The target is a putative ABC transporter from Ixodidae, possibly a single domain of it.

Target sequence: MSIVFQSYLGYCPQRDGVLDLLTGTETLVLQCQLKGIADTTNYIEVLLEVFNMEDIAEQLVGTYSAGNRRKLSLCLSMIGTPQVLLLDEPYVGISTMARKRIINYISALQRAAKMSIVLTSHR

Starting nanobody, numbered sequentially along the chain: QVQLQESGGGLVQPGGSLRLSCAASGTPLSKAGVGWYRQAPGKERELVASILVGRSPSYAESVEGRFTISRDNVKNTLYLQMNSLKPEDTAMYYCRDDYYDSWGQGTQVTVSS

The two are predicted to dock like this:
Amino acid sequence: MSIVFQSYLGYCPQRDGVLDLLTGTETLVLQCQLKGIADTTNYIEVLLEVFNMEDIAEQLVGTYSAGNRRKLSLCLSMIGTPQVLLLDEPYVGISTMARKRIINYISALQRAAKMSIVLTSHR
Amino acid sequence: QVQLQESGGGLVQPGGSLRLSCAASGTPLSKAGVGWYRQAPGKERELVASILVGRSPSYAESVEGRFTISRDNVKNTLYLQMNSLKPEDTAMYYCRDDYYDSWGQGTQVTVSS
């Protein structure tokens, strides 16, 4: 029986013991492997820089603040070839500088990949 | 912040070739995203070619197969090899670092017999 979860629409990840026991880097590596990205090391290094996550990359996700989990969730949603991104208040808790860099990167993806982005804000 | 300087433009006959260079200084070119844009008189600036992390190089349909984007991280330089040039390729060509939102001043390419 097919359910809505098989759609390409992203949801905020639920925390569980397995995800909490991975580092940020390990989580990104796993996602890249699932999406078939070949140059994982360089790709992840750049993503950590864009999202300003270098300092927490080797910490277990279970120790992340809510804001850092938001950054990781946003970063994961962009990995691969999404046809459509649904971003529900994606910048809450992200610094002005980091937000600017993330927006610049997303804009470049839109221009190069013609990706559709739906940004929602209930504020 | 990155500073960008384009060079290599000029006048060339149809069917000819040019290689544009974009030398970066101040900081290294971003690995997140860099590209070449062009603007012909009376037209909007358009993306010509780009290199984004995690993706193969992308090209506008009008230049695919004729233009090749590349980067040399040792020289901190972005290149655009333009082959089989057409009069429609006449434009001011700009280098951009998408991550820093930084532009060069441009280099003119004119394709005319």
């Amino acid at each position: 029986m097919s359910i809505v979860f098989q759609s390409y629409l992203g949801y905020c990840p639920q925390r569980d013991g397995v995800l909490d026991l991975l580092t940020g880097t390990e989580t990104l590596v796993l996602q890249c492997q699932l999406k078939g990205i070949a140059d994982t090391t360089n790709y992840i290094e750049v993503l950590l820089e864009v999202f300003n996550m270098e300092d927490i990359a080797e910490q277990l996700v279970g120790t992340y603040s809510a804001g850092n989990r938001r950054k990781l969730s946003l970063c994961l949603s962009m990995i691969g070839t999404p046809q459509v991104l649904l971003l529900d208040e994606p910048y809450v808790g992200i610094s002005t500088m980091a937000r600017k860099r993330i927006i610049n990167y997303i804009s470049a993806l839109q221009r190069a990949a013609k990706m559709s982005i739906v940004l929602t804000s209930h504020r | 912040q990155v500073q960008l300087q384009e060079s290599g433009g000029g006048l060339v006959q149809p069917g000819g070739s040019l290689r544009l260079s974009c030398a970066a200084s101040g900081t290294p070119l971003s690995k997140a995203g860099v590209g070449w844009y062009r603007q012909a008189p009376g037209k909007e600036r358009e993306l010509v070619a780009s290199i984004l992390v995690g993706r193969s190089p992308s090209y506008a349909e009008s230049v695919e197969g004729r233009f090749t984007i590349s980067r040399d991280n040792v020289k901190n330089t972005l290149y655009l090899q333009m082959n089989s040039l057409k009069p429609e390729d006449t434009a001011m060509y700009y280098c951009r670092d998408d991550y820093y939102d930084s532009w060069g001043q441009g280099t003119q390419v004119t394709v005319s017999s």

All structures and effects described here come from computation, and none has been tested by experiment.

The first candidate swaps binder Ala32 to Phe in CDR1 and Leu52 to Ile in CDR2. Ala32 grazes target Val46, Val50 and Tyr105, while Leu52 rests on target Ala108, Leu109 and Ala112. Checked by computation, the pair looks like a large downgrade. No reliable binding geometry emerges. A phenyl ring may be too big for the space around Ala32, but this candidate cannot separate the two swaps.

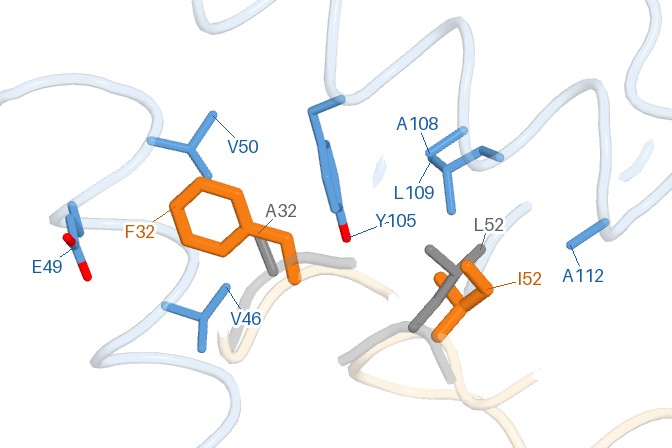
Ala32 to Phe and Leu52 to Ile near target Val46, Val50, Tyr105 and Ala108, with old side chains in gray, new ones in orange and target residues in blue. Only one of the repeated predictions is pictured each time, with dashes for its possible hydrogen bonds; the description keeps to bonds found in a majority of the models.

Next come Ser50 to Asn in CDR2 and Tyr99 to Phe in CDR3. Binder Ser50 just brushes target Ala112. Tyr99 lies against target Val50 and Arg101 and makes a backbone hydrogen bond to target Asn104. Should these swaps be adopted, the target is expected to be held more weakly. The placement is uncertain, and either the larger Asn or the missing tyrosine hydroxyl could be responsible.

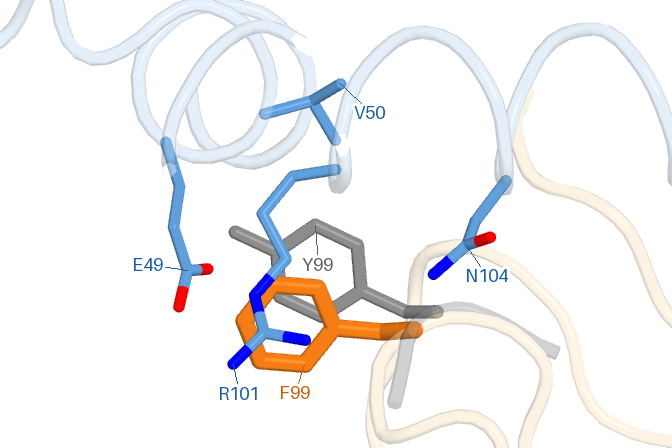
Tyr99 to Phe, overlaid on the parent's pose, beside target Glu49, Val50, Arg101 and Asn104.

In CDR2, Val53 to Ala is paired with Gly54 to Asn. Val53 contacts target Tyr43, Val46 and Tyr105, and Gly54 only skims that Tyr43. From what the model says, the pair likely diminishes binding greatly. The complex cannot be modelled with confidence. Ala offers less hydrophobic surface and Asn brings a polar amide to a largely nonpolar patch, so both are plausible liabilities.

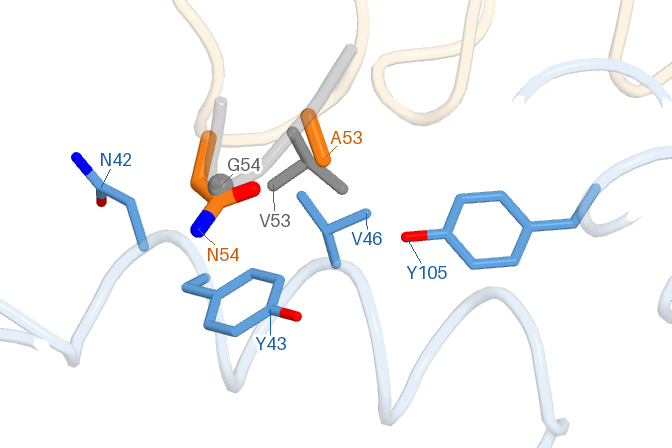
Val53 to Ala and Gly54 to Asn near target Asn42, Tyr43, Val46 and Tyr105.

Ser50 to Asn now accompanies Arg55 to Phe, also in CDR2. Ser50 is at the edge of target Ala112, and Arg55 leans on target Ala113. Against the target, these swaps make for a worse predicted binder. Asn50 lightly meets target Ala108 and Ala112, and Phe55 spreads over target Thr81, Leu109 and Ala113. The broader contact does not explain the decline.

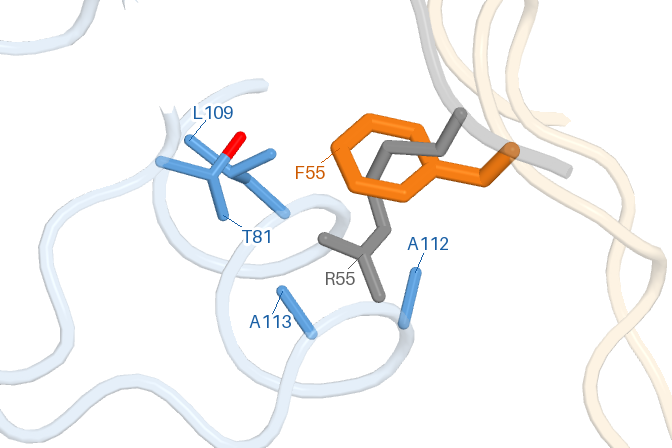
Arg55 to Phe beside target Thr81, Leu109, Ala112 and Ala113.

Another candidate combines Lys31 to Ile in CDR1 with Ser50 to Thr. Lys31 lies along target Val46, and Ser50 has its faint contact with target Ala112. Carrying both swaps, the modelled complex appears far less stable than the parent's. No dependable pose is found. Losing a positive charge near target glutamates may hurt, as may branching at binder position 50.

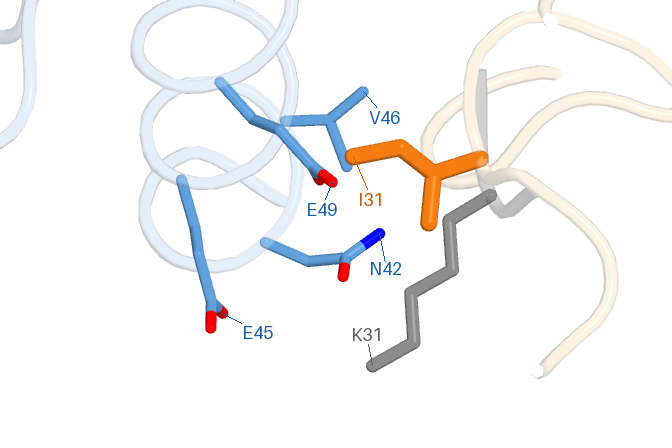
Lys31 to Ile, overlaid on the parent's pose, near target Asn42, Glu45, Val46 and Glu49.

Leu52 to Ile is tried alone, at the position facing target Ala108, Leu109 and Ala112. The Ile form is predicted to perform better than the parent, and it becomes the parent sequence. Ile52 touches the same residues. It is as large and hydrophobic as Leu but branches nearer the backbone, so it may simply fit this helix face more snugly. The result also points to Phe32 as the likely problem in the first candidate.

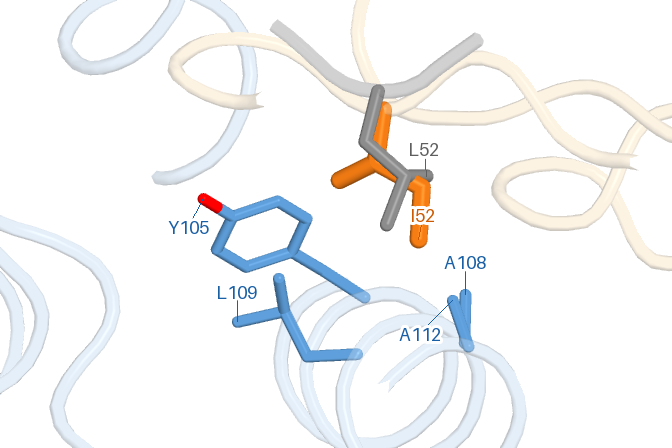
Leu52 to Ile against target Tyr105, Ala108, Leu109 and Ala112.

Val53 to Thr alters the neighboring side chain, which sits among target Tyr43, Val46 and Tyr105. In the computed comparison, it looks like a downgrade. Thr53 keeps target Val46 and Tyr105 but loses Tyr43. Thr has nearly the shape of Val, with a hydroxyl replacing a methyl, so the site probably prefers a fully nonpolar group.

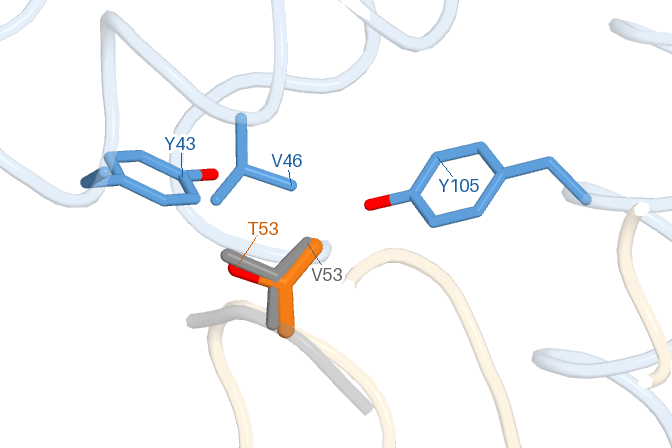
Val53 to Thr among target Tyr43, Val46 and Tyr105.

Now Ser50 to Val joins Arg96 to Tyr in CDR3. Ser50 scarcely reaches target Ala112, while Arg96 sits near another positive charge, target Arg111. With these swaps adopted, the predicted hold on the target is much weaker. There is no trustworthy pose to inspect. Removing a repulsion sounds helpful, but Arg96 may support its own loop, or Val may be unsuitable. Every candidate so far that enlarges binder Ser50 has lost, though always with a second swap present.

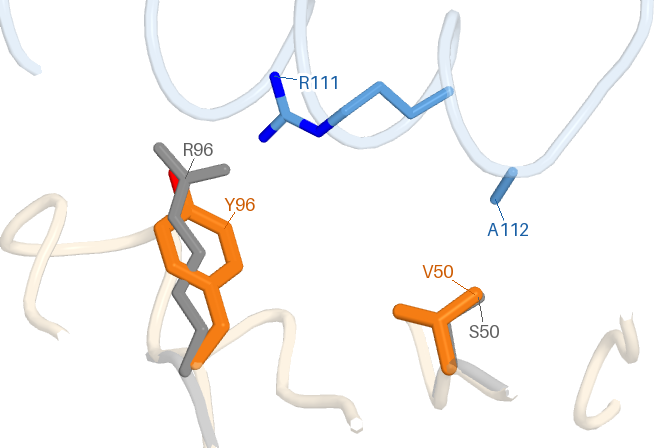
Arg96 to Tyr and Ser50 to Val, overlaid on the parent's pose, near target Arg111 and Ala112.

Gly33 to Ala adds a methyl to a CDR1 residue with no lasting target contact. The model suggests that this sharply diminishes binding. It finds no convincing arrangement of the two chains, and contacts offer no explanation. Glycine may allow a backbone shape or tight internal packing that the nanobody needs.

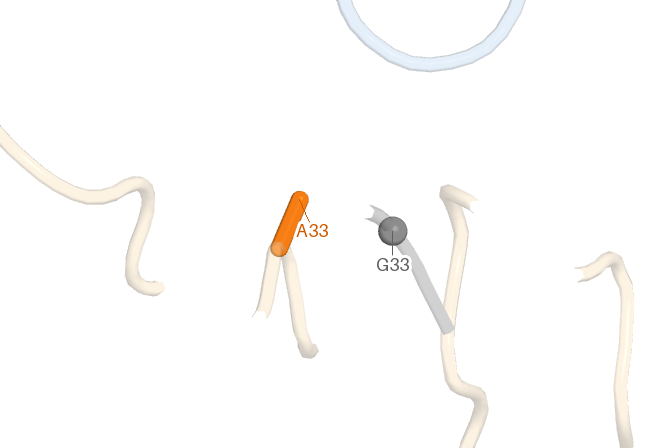
Gly33 to Ala, with no target residue close enough to be drawn.

Ile52 to Asp is tested with Tyr99 to Phe. Ile52 covers target Ala108, Leu109 and Ala112. Tyr99 retains its contacts with target Val50, Arg101 and Asn104, and in this parent it also hydrogen bonds to the backbone of that Val50. The two swaps make for a far worse binder in the prediction. The docking is unresolved. Burying a carboxylate against nonpolar residues is usually costly, and the lost hydroxyl may add to the penalty.

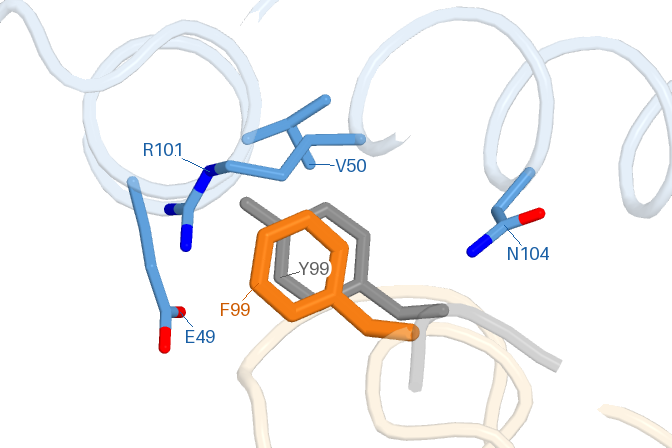
Tyr99 to Phe near target Glu49, Val50, Arg101 and Asn104.

Within CDR3, Arg96 to Lys is combined with Tyr99 to Phe. Arg96 neighbors target Arg111, and Tyr99 touches target Val50, Arg101 and Asn104. The resulting complex is computed to be less stable than the parent's. Lys96 leaves the like charges close together. Phe99 preserves the packing and the bond to target Asn104, but loses the bond to the target Val50 backbone, and binder Ala32 loses contact with target Tyr105. This suggests that the hydroxyl matters, although Lys96 may share the blame.

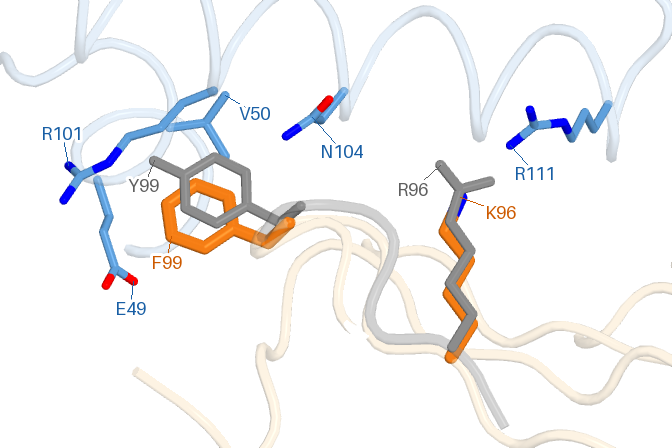
Tyr99 to Phe and Arg96 to Lys near target Glu49, Val50, Arg101, Asn104 and Arg111.

Arg55 to Thr shortens a side chain that rests on target Thr81 and Ala113. The Thr form is predicted to perform about on a par with the parent, which is retained. Thr55 keeps only target Thr81. Binder Ile52 and Val53 gain packing and a backbone hydrogen bond, respectively, with target Tyr105, while binder Ala32 parts from it. These changes may roughly cancel.

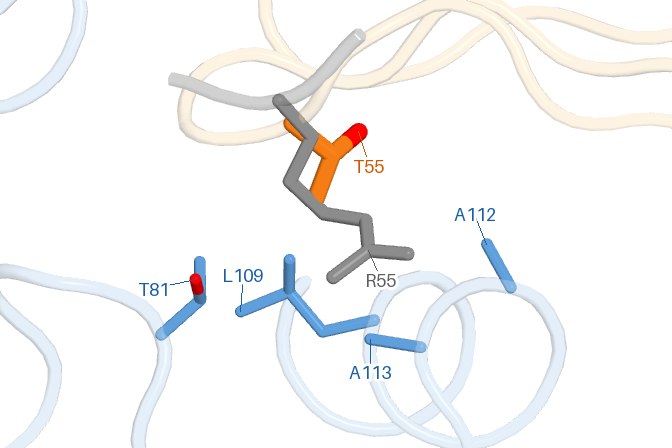
Arg55 to Thr beside target Thr81, Leu109, Ala112 and Ala113.

Gly54 to Phe comes with Asp98 to Glu in CDR3. Gly54 hardly meets target Tyr43, while Asp98 contacts target Ala108 and forms a salt bridge with target Arg111. Checked in silico, the pair looks like an upgrade, and it becomes the parent sequence. Phe54 lies across target Tyr43, Val46 and Leu47, and Glu98 preserves both of Asp's interactions. Binder Lys31 gains a salt bridge to target Glu49, Ala32 settles on target Val50, and Ile52 reaches target Tyr105, although binder positions 52, 53 and 55 each give up some packing. Covering the hydrophobic patch is an appealing explanation, but the longer Glu may also contribute.

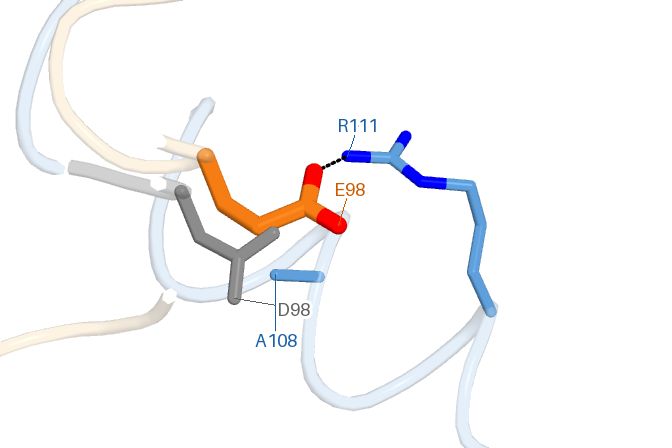
Asp98 to Glu beside target Ala108 and Arg111.

Tyr99 to Ile replaces a residue that now hydrogen bonds to the backbone of target Glu49 and Val50, besides contacting target Val50, Arg101 and Asn104. Should it be adopted, the target is expected to be held less tightly. Ile99 keeps target Arg101 and Asn104 and picks up Tyr105, but abandons Glu49 and Val50. Binder Lys31 also loses its salt bridge, amid other shifts. Tyrosine's reach and hydroxyl probably help anchor the binder to that helix.

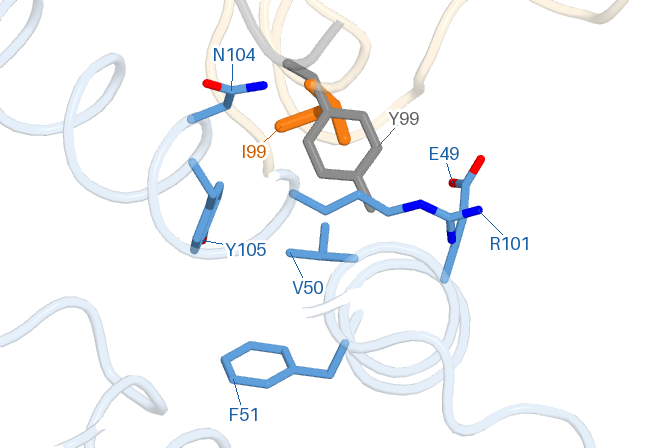
Tyr99 to Ile near target Glu49, Val50, Phe51, Arg101, Asn104 and Tyr105.

Phe54 to Gly is paired with Tyr99 to Trp. Phe54 covers target Tyr43, Val46 and Leu47, and Tyr99 links target Glu49 and Val50 with Arg101 and Asn104. According to the model, binding likely falls steeply. Gly54 only grazes target Tyr43. Trp99 packs much as Tyr does but lacks the hydrogen bonds to target Glu49 and Val50, and the binder's Lys31 salt bridge disappears. Both swaps remove interactions, so the loss cannot be assigned to one.

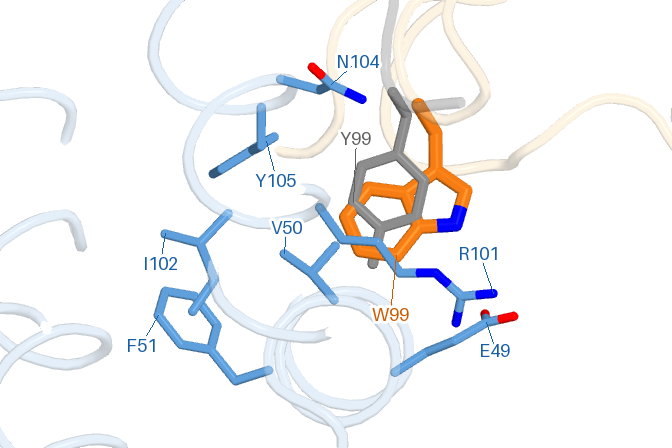
Tyr99 to Trp near target Glu49, Val50, Phe51, Arg101, Asn104 and Tyr105.

Ala32 to Thr changes the small residue tucked against target Val50 and Tyr105. It makes for a much worse predicted binder. Thr32 touches the same residues, so the contacts alone do not account for this. Together with the earlier Phe, it suggests a tight space with room for little more than a methyl.

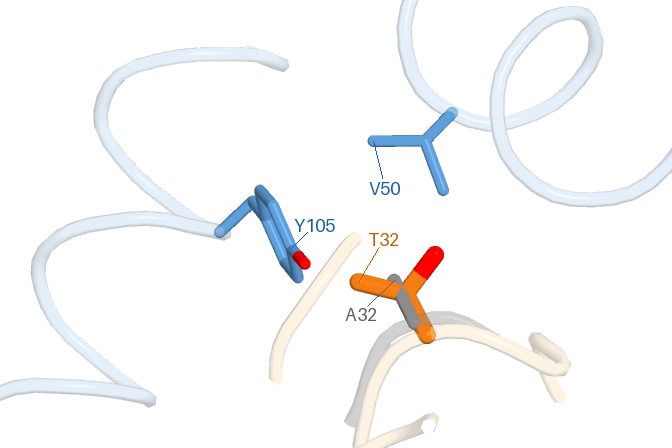
Ala32 to Thr against target Val50 and Tyr105.

Phe54 to Val puts a smaller hydrophobic group where the ring meets target Tyr43, Val46 and Leu47. Carrying Val, the modelled complex appears much less stable than the parent's. Val54 keeps target Tyr43 and Leu47 and reaches Thr81, but leaves Val46 to binder Val53. Binder Arg55 and Ser56 lose their hydrogen bonds to target Lys114. The broad ring probably both fills the patch and positions the rest of CDR2.

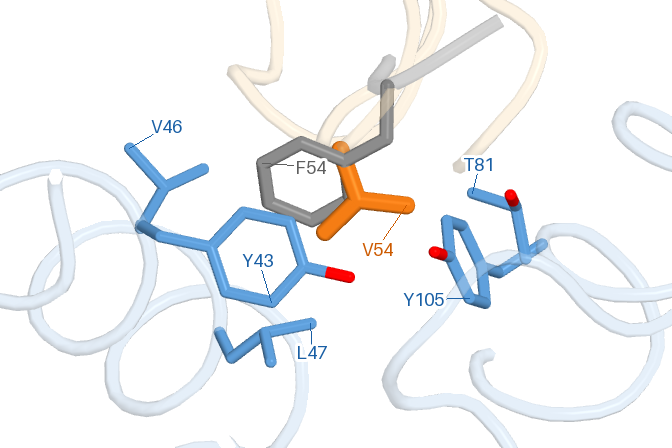
Phe54 to Val near target Tyr43, Val46, Leu47, Thr81 and Tyr105.

The best design carries Leu52 to Ile, Gly54 to Phe and Asp98 to Glu. It is predicted to bind far better than the starting nanobody, with a confidently modelled interface.

Final sequence: QVQLQESGGGLVQPGGSLRLSCAASGTPLSKAGVGWYRQAPGKERELVASIIVFRSPSYAESVEGRFTISRDNVKNTLYLQMNSLKPEDTAMYYCRDEYYDSWGQGTQVTVSS

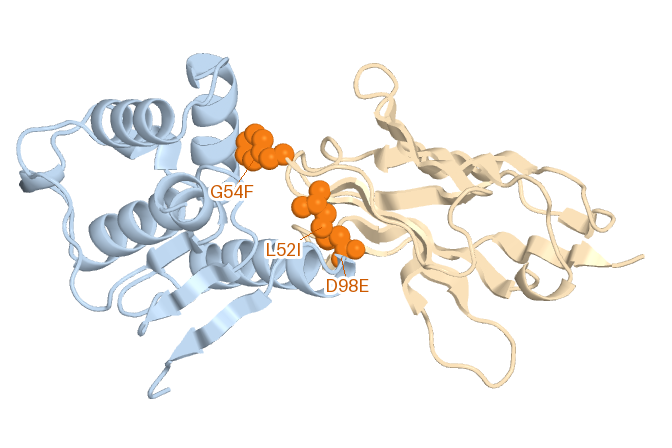
The whole final complex, with the target in pale blue, the binder in pale orange and the side chains that differ from the start as orange spheres.

For this target, the predictions favor well-fitted hydrophobic side chains in CDR2: Ile52 on target Tyr105, Ala108 and Leu109, Val53 on target Tyr105, and Phe54 on target Tyr43, Val46 and Leu47. They favor a small Ala32 and Gly33 in CDR1, and Tyr99 in CDR3, whose ring packs while its hydroxyl can reach the target backbone at Glu49 and Val50. Around this core, the best model pairs binder Lys31 with target Glu49, and binder Glu98 and framework Tyr37 with target Arg111, though their individual contributions are untested. Binder position 55 accepts Thr about as well as Arg in the one parent where it is tried.

The predictions argue against polar or charged groups at binder positions 52 and 53, added bulk at 32 or 33, shrinking Phe54, and replacing Tyr99. More tentatively, since these swaps occur only in pairs, they favor leaving binder Ser50 and Arg96 alone.